Client: What chemical problem does this site on 1609_t:CDS:1, a protein from Acaulospora morrowiae, pose for a nanobody?

Consultant: The surface is largely helical and mixes greasy side chains with polar and charged ones. A binder has to cover the former while leaving the latter with partners or access to water. All structures and binding effects here are model predictions, not experimental findings.

Client: Here is the target: MEPMNQQSHLWFLNNINLQNVFPPIINDAKVIFNRYKFDCKKKNMTARVICNINVKEEAIRLNVNDDNVIRKVREIVWRSSSPLDKQMCKEVSNAVISLIRDKFPGRE

And the starting nanobody: DVQLQASGGGSVQAGGSLRLSCVASQNVLNPELNGWYRQVPGSQRERVALIFRTVPEYAGSVEGRFTISRDNAKNSIYLQMNNLKPEDSAVYYCRARSRGDYWGQGTQVTVSS

Backbone model:
Amino acid sequence: MEPMNQQSHLWFLNNINLQNVFPPIINDAKVIFNRYKFDCKKKNMTARVICNINVKEEAIRLNVNDDNVIRKVREIVWRSSSPLDKQMCKEVSNAVISLIRDKFPGRE
Amino acid sequence: DVQLQASGGGSVQAGGSLRLSCVASQNVLNPELNGWYRQVPGSQRERVALIFRTVPEYAGSVEGRFTISRDNAKNSIYLQMNNLKPEDSAVYYCRARSRGDYWGQGTQVTVSS
């Protein structure tokens, strides 16, 4: 039965599709800004945040709900990422930062 | 077309060590995921150790005792198993995932108390 096997970080690593993370499938700056604006203070929007968003989307797709498992897999995916992987996420994070700057030029 | 050949199993006393090897017939061990899995008759196959790209990860029950490694020049992955316990007894299978999903035939590990 599927739920009995989906609660470990090894299961998630075994089933994650990295083609949905590098390059990020959630990549539209307006969508990201509107969805995550509480968590996206201008100094906190980074390439790692974009990677983490897309790992969470994989968790949702795979019905992985354990926050500790998701946190561990986010760390592993980021730690194993190449400079090219990081740059793909950086381009998205820069677009979000630019959108924030344009909408709130005096705020930060 | 790609074949994985697992070896290195056997019988040991508790506290002993074994080293499992898995040799691929082609260069497929540079993929995203390589691993060792084990199965006791009547149970589901469980994940033991994985190399996720460059990062090794382990099931909690074996962490600190087992070490997974890869030698791309020899098209091989290994599992060094130390401080073996009777509950480690199982058939051990290697796996490589790339364009395809390839499994070894299994090698029996038996740990007696």

Numbering runs sequentially along each chain, without an antibody scheme. What happens with the binder's phenylalanine 52 to leucine, in CDR2?

Consultant: It is predicted to bind more tightly and becomes the working design. Phe52 lies against the target's Leu13, Ile16, Leu18, Ile76 and Val77. Leu52 keeps only Leu18 and Val77, while the binder's Leu50 now reaches the target's Asn14. A smaller hydrophobic group may let the neighboring residues settle closer.

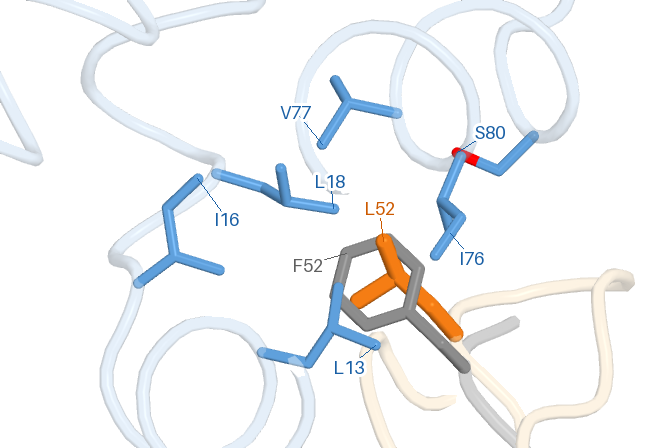
Phenylalanine 52 to leucine near target Leu13, Leu18, Ile76 and Val77, with the old side chain gray, the new one orange and target residues blue. In every panel, a dashed line is a polar contact in that particular model; only those that persist from model to model count as bonds in the text.

Client: And leucine 52 to lysine?

Consultant: Predicted affinity is much lower. Leucine rests against the target's Leu18 and Val77, whereas the lysine design has no reliable docking position. Putting a charge into this greasy patch probably costs too much hydration.

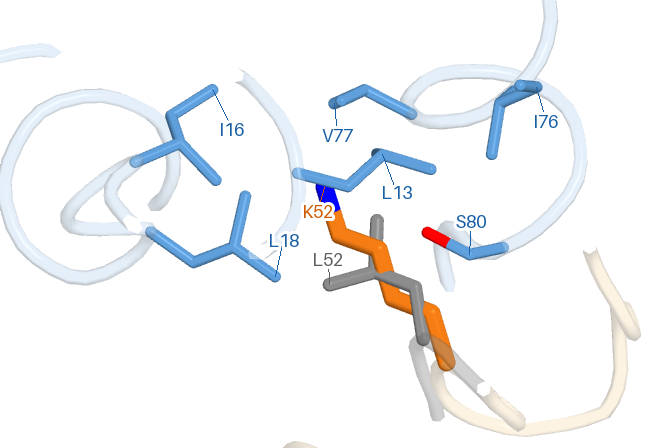
Leucine 52 to lysine, laid onto the earlier pose, near target Leu13, Leu18, Ile76 and Val77.

Client: What about leucine 52 to threonine?

Consultant: The calculation strongly disfavors it, and the binder's placement becomes uncertain. Threonine is shorter and carries a hydroxyl, so it plausibly covers the target's Leu18 and Val77 less well, even without a charge.

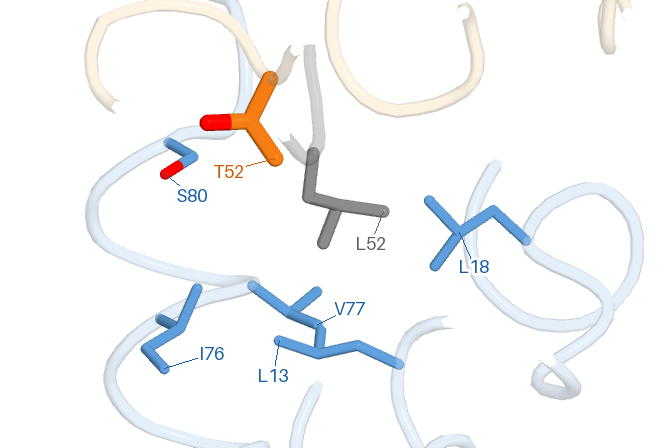
Leucine 52 to threonine near target Leu13, Leu18, Ile76 and Val77.

Client: In CDR3, how does arginine 95 to glycine fare?

Consultant: That design is predicted to bind more weakly. Arg95 hydrogen-bonds to the target's Asn14, and glycine has no side chain to do so. CDR2 shifts too: Leu52 meets the target's Ser80 and Arg53 bonds to its backbone, but Arg53 leaves the target's Leu18 and Val55 leaves Ile76. The gains apparently fail to offset the losses.

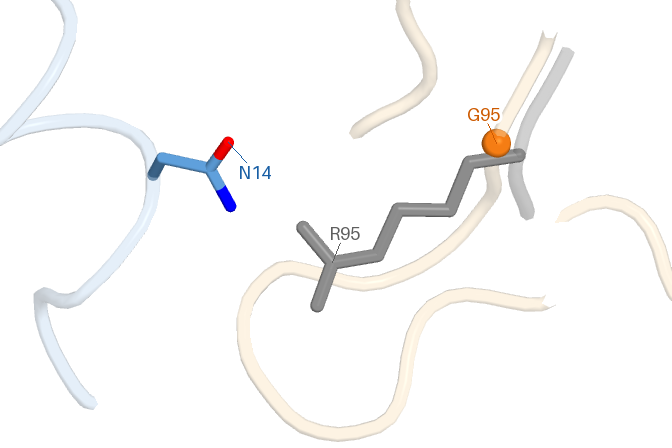
Arginine 95 to glycine beside target Asn14.

Client: What does leucine 52 to arginine do?

Consultant: Predicted affinity falls sharply, and no convincing complex emerges. Leucine's contacts with the target's Leu18 and Val77 are nonpolar, so a bulky, charged guanidinium group is likely a poor replacement.

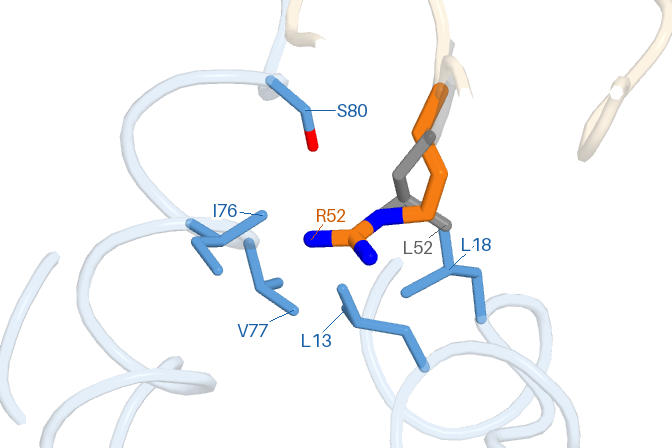
Leucine 52 to arginine, laid onto the earlier pose, near target Leu13, Leu18, Ile76 and Val77.

Client: Also in CDR2, leucine 50 to valine?

Consultant: This is predicted to bind much more weakly. Leu50 sits against the target's Leu10 and Asn14, and with valine the arrangement is unresolved. Valine is also hydrophobic, but shorter and branched nearer the backbone, which suggests that shape matters here.

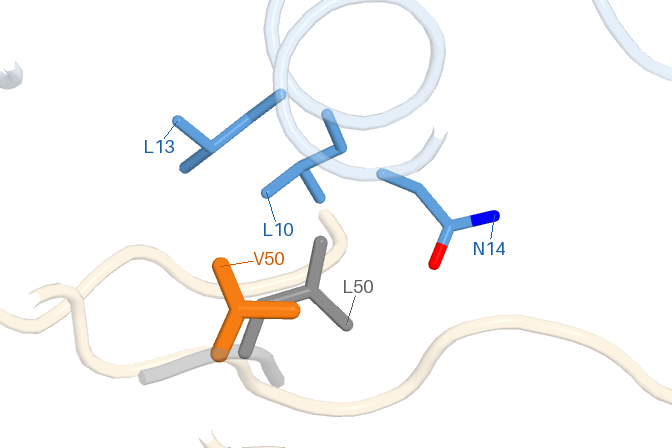
Leucine 50 to valine near target Leu10, Leu13 and Asn14.

Client: In CDR1, what about leucine 33 to lysine?

Consultant: It is heavily disfavored by the calculation. Leu33 leans on the target's Asn14, while the lysine design cannot be placed with confidence. Leucine may shelter the hydrogen bonds around that asparagine, a job less suited to a side chain that needs water itself.

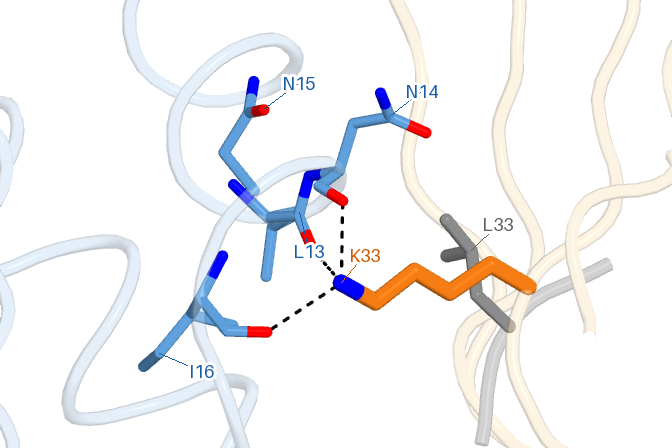
Leucine 33 to lysine near target Leu13, Asn14, Asn15 and Ile16.

Client: And its neighbor, glutamate 32 to aspartate?

Consultant: Predicted affinity is higher, so the working design now carries Asp32 along with Leu52. Both acids touch the target's Leu18, but aspartate adds a hydrogen bond to Gln19. The shorter chain may present the same charge at a more useful distance.

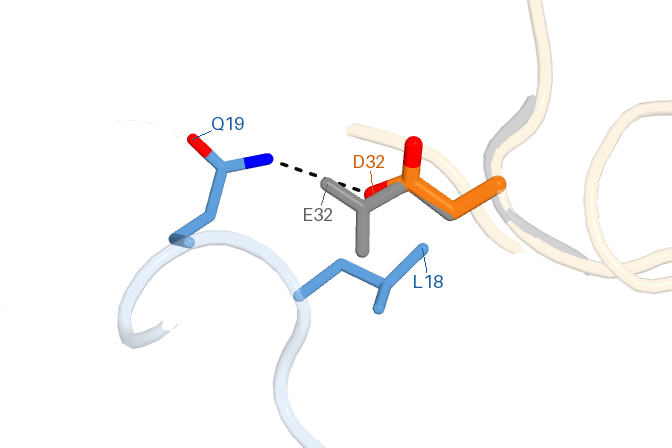
Glutamate 32 to aspartate beside target Leu18 and Gln19.

Client: What comes of asparagine 34 to leucine, also in CDR1?

Consultant: The calculation favors it, and Leu34 joins the working design. Neither residue makes lasting contact with the target, so direct contacts do not explain the gain. Leucine might support the loop from within the nanobody, but that is conjecture.

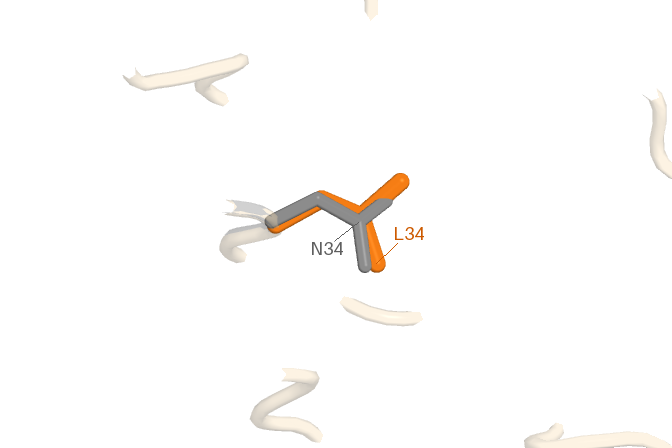
Asparagine 34 to leucine, with no target residue close enough to draw.

Client: How about leucine 50 to phenylalanine?

Consultant: Binding is predicted to be far weaker. In the working design, Leu50 fits against the target's Leu10, Leu13 and Asn14; with the ring, no dependable binding mode appears. Since the smaller valine also fares badly, this space seems to need leucine's size and shape.

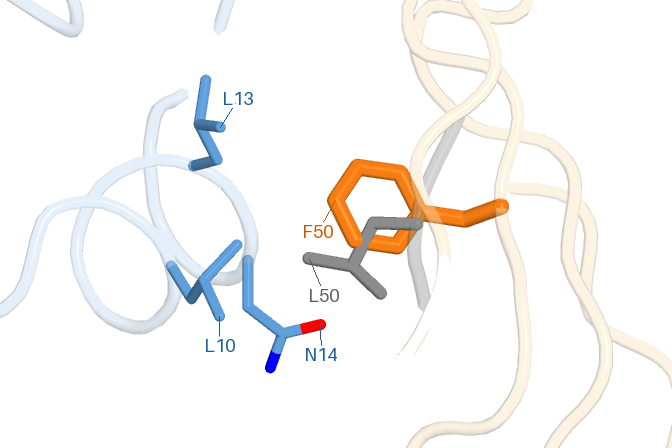
Leucine 50 to phenylalanine near target Leu10, Leu13 and Asn14.

Client: And leucine 33 to asparagine?

Consultant: Predicted affinity is far lower, with the docking left uncertain. An amide could in principle pair with the target's Asn14, which leucine simply rests against. Taken with lysine, however, the result suggests that this position needs nonpolar cover.

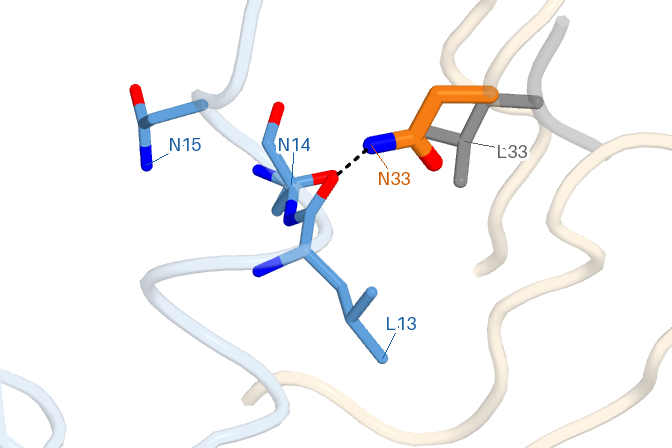
Leucine 33 to asparagine near target Leu13, Asn14 and Asn15.

Client: In CDR2, what does tyrosine 58 to phenylalanine change?

Consultant: Predicted affinity is about the same, and the working design keeps tyrosine. Either ring only grazes the target's His9 and Leu10, so the hydroxyl seems to contribute little. The binder's Leu50 loses touch with the target's Leu13, at no clear cost.

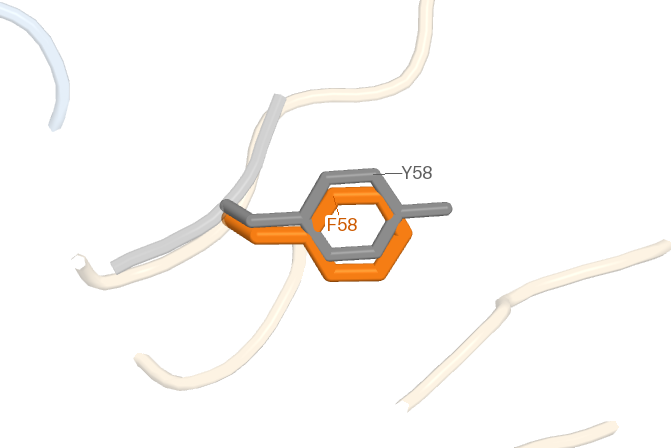
Tyrosine 58 to phenylalanine, with no target residue close enough to draw.

Client: With Asp32 and Leu34 in place, what about leucine 52 to arginine?

Consultant: Again it is predicted to bind much more weakly. Leucine still meets the target's Leu18 and Val77, and arginine still yields no trustworthy complex. The CDR1 substitutions do not appear to make this patch more tolerant of charge.

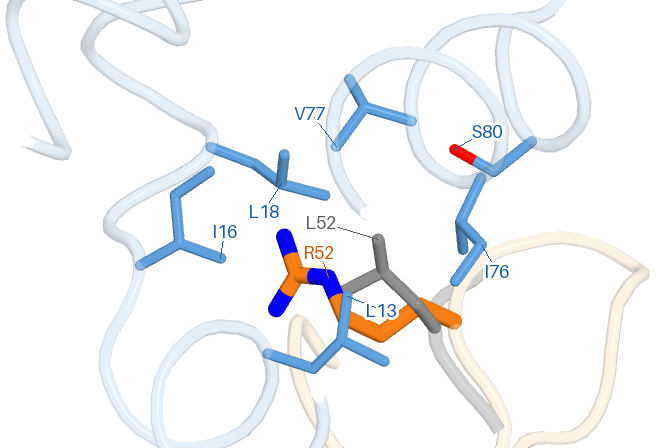
Leucine 52 to arginine, laid onto the earlier pose, near target Leu13, Ile16, Leu18 and Val77.

Client: And aspartate 32 to leucine?

Consultant: The calculation disfavors it by a wide margin, and the binder's position becomes doubtful. Asp32 now only brushes the target's Leu18, so its contacts hardly explain so large a loss. Both glutamate and aspartate are accommodated, which suggests that an acidic, or at least polar, group suits this edge.

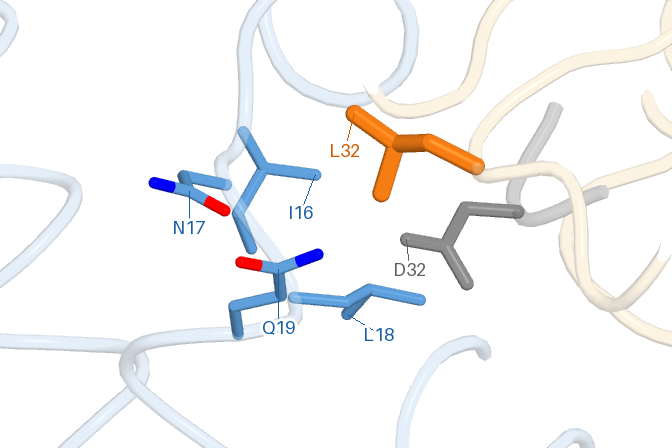
Aspartate 32 to leucine, laid onto the earlier pose, near target Ile16, Asn17, Leu18 and Gln19.

Client: How does arginine 95 to histidine fare?

Consultant: Predicted affinity is much lower. Arginine's hydrogen bond to the target's Asn14 gives way to a faint touch, and the binder's Arg47 and Leu50 also lose contact with that residue. Histidine can donate a hydrogen bond, but probably lacks the reach.

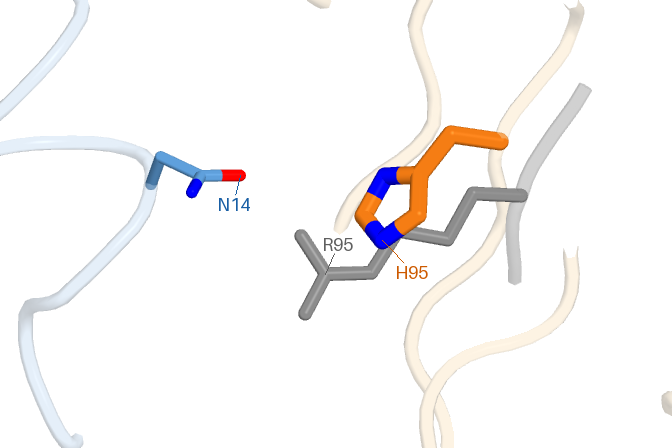
Arginine 95 to histidine beside target Asn14.

Client: What about arginine 95 to asparagine?

Consultant: This design is predicted to bind far more weakly. Asn95 has no stable contact with the target, so the bond to Asn14 is lost. The binder's Leu52 gains the target's Ser80, while Arg53 loses Leu18. Glycine, histidine and asparagine all give up the same bond, pointing to a need for arginine's long donor side chain.

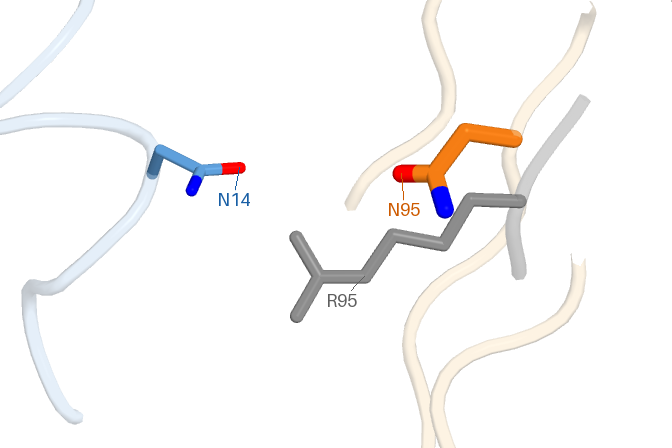
Arginine 95 to asparagine beside target Asn14.

Client: And glycine 100 to arginine, in CDR3?

Consultant: The calculation shows essentially no change, so glycine stays. Neither residue steadily engages the target, and the added charge presumably sits in solvent.

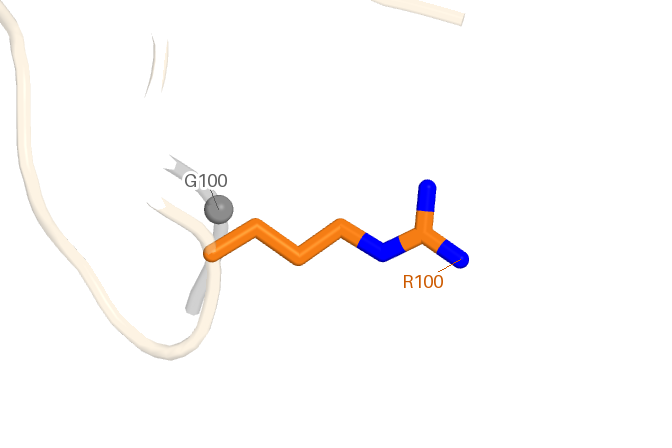
Glycine 100 to arginine, with no target residue close enough to draw.

Client: Which design is best overall?

Consultant: The one combining phenylalanine 52 to leucine, glutamate 32 to aspartate and asparagine 34 to leucine. It is predicted to bind much more tightly than the starting nanobody, with moderate confidence in the modelled interface.

Its sequence is: DVQLQASGGGSVQAGGSLRLSCVASQNVLNPDLLGWYRQVPGSQRERVALILRTVPEYAGSVEGRFTISRDNAKNSIYLQMNNLKPEDSAVYYCRARSRGDYWGQGTQVTVSS

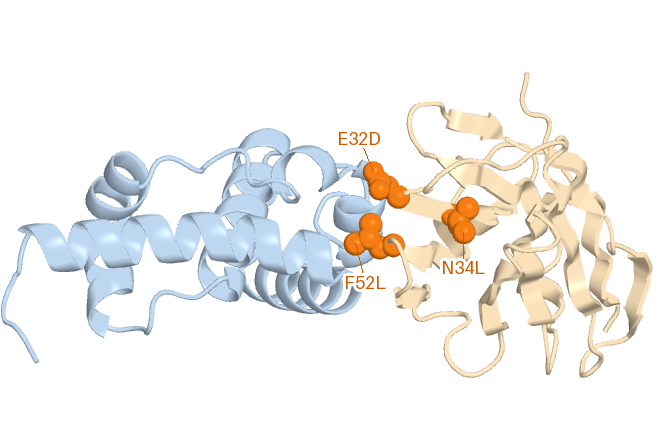
The whole final complex, with the target pale blue, the binder pale orange and side chains that differ from the start as orange spheres.

Client: So what does this target want from a binder?

Consultant: The predictions favor surrounding the target's Asn14 with hydrogen-bond partners and nonpolar cover. The binder's Arg95 and framework Tyr37 bond to it, Arg97 bonds to its backbone, and Leu33 lies alongside. They also favor closely fitted hydrophobic groups: binder Leu50 against the target's Leu10, Leu13 and Asn14, and binder Leu52 against Leu18 and Val77.

Other contacts persist, though no substitution tests them. The binder's Arg47 covers the target's Leu10 and Trp11, Val55 meets Ile76 and Ser80, Arg53 forms a salt bridge with Asp85, and Glu57 hydrogen-bonds to His9. Aspartate at binder position 32 and leucine at 34 are favored for less certain reasons, since neither has a firm contact in the final complex. The substitutions at 58 and 100 make little difference.

The predictions argue against polar or charged side chains at binder positions 33 and 52, a smaller or bulkier replacement for Leu50, leucine at 32, and shortening Arg95.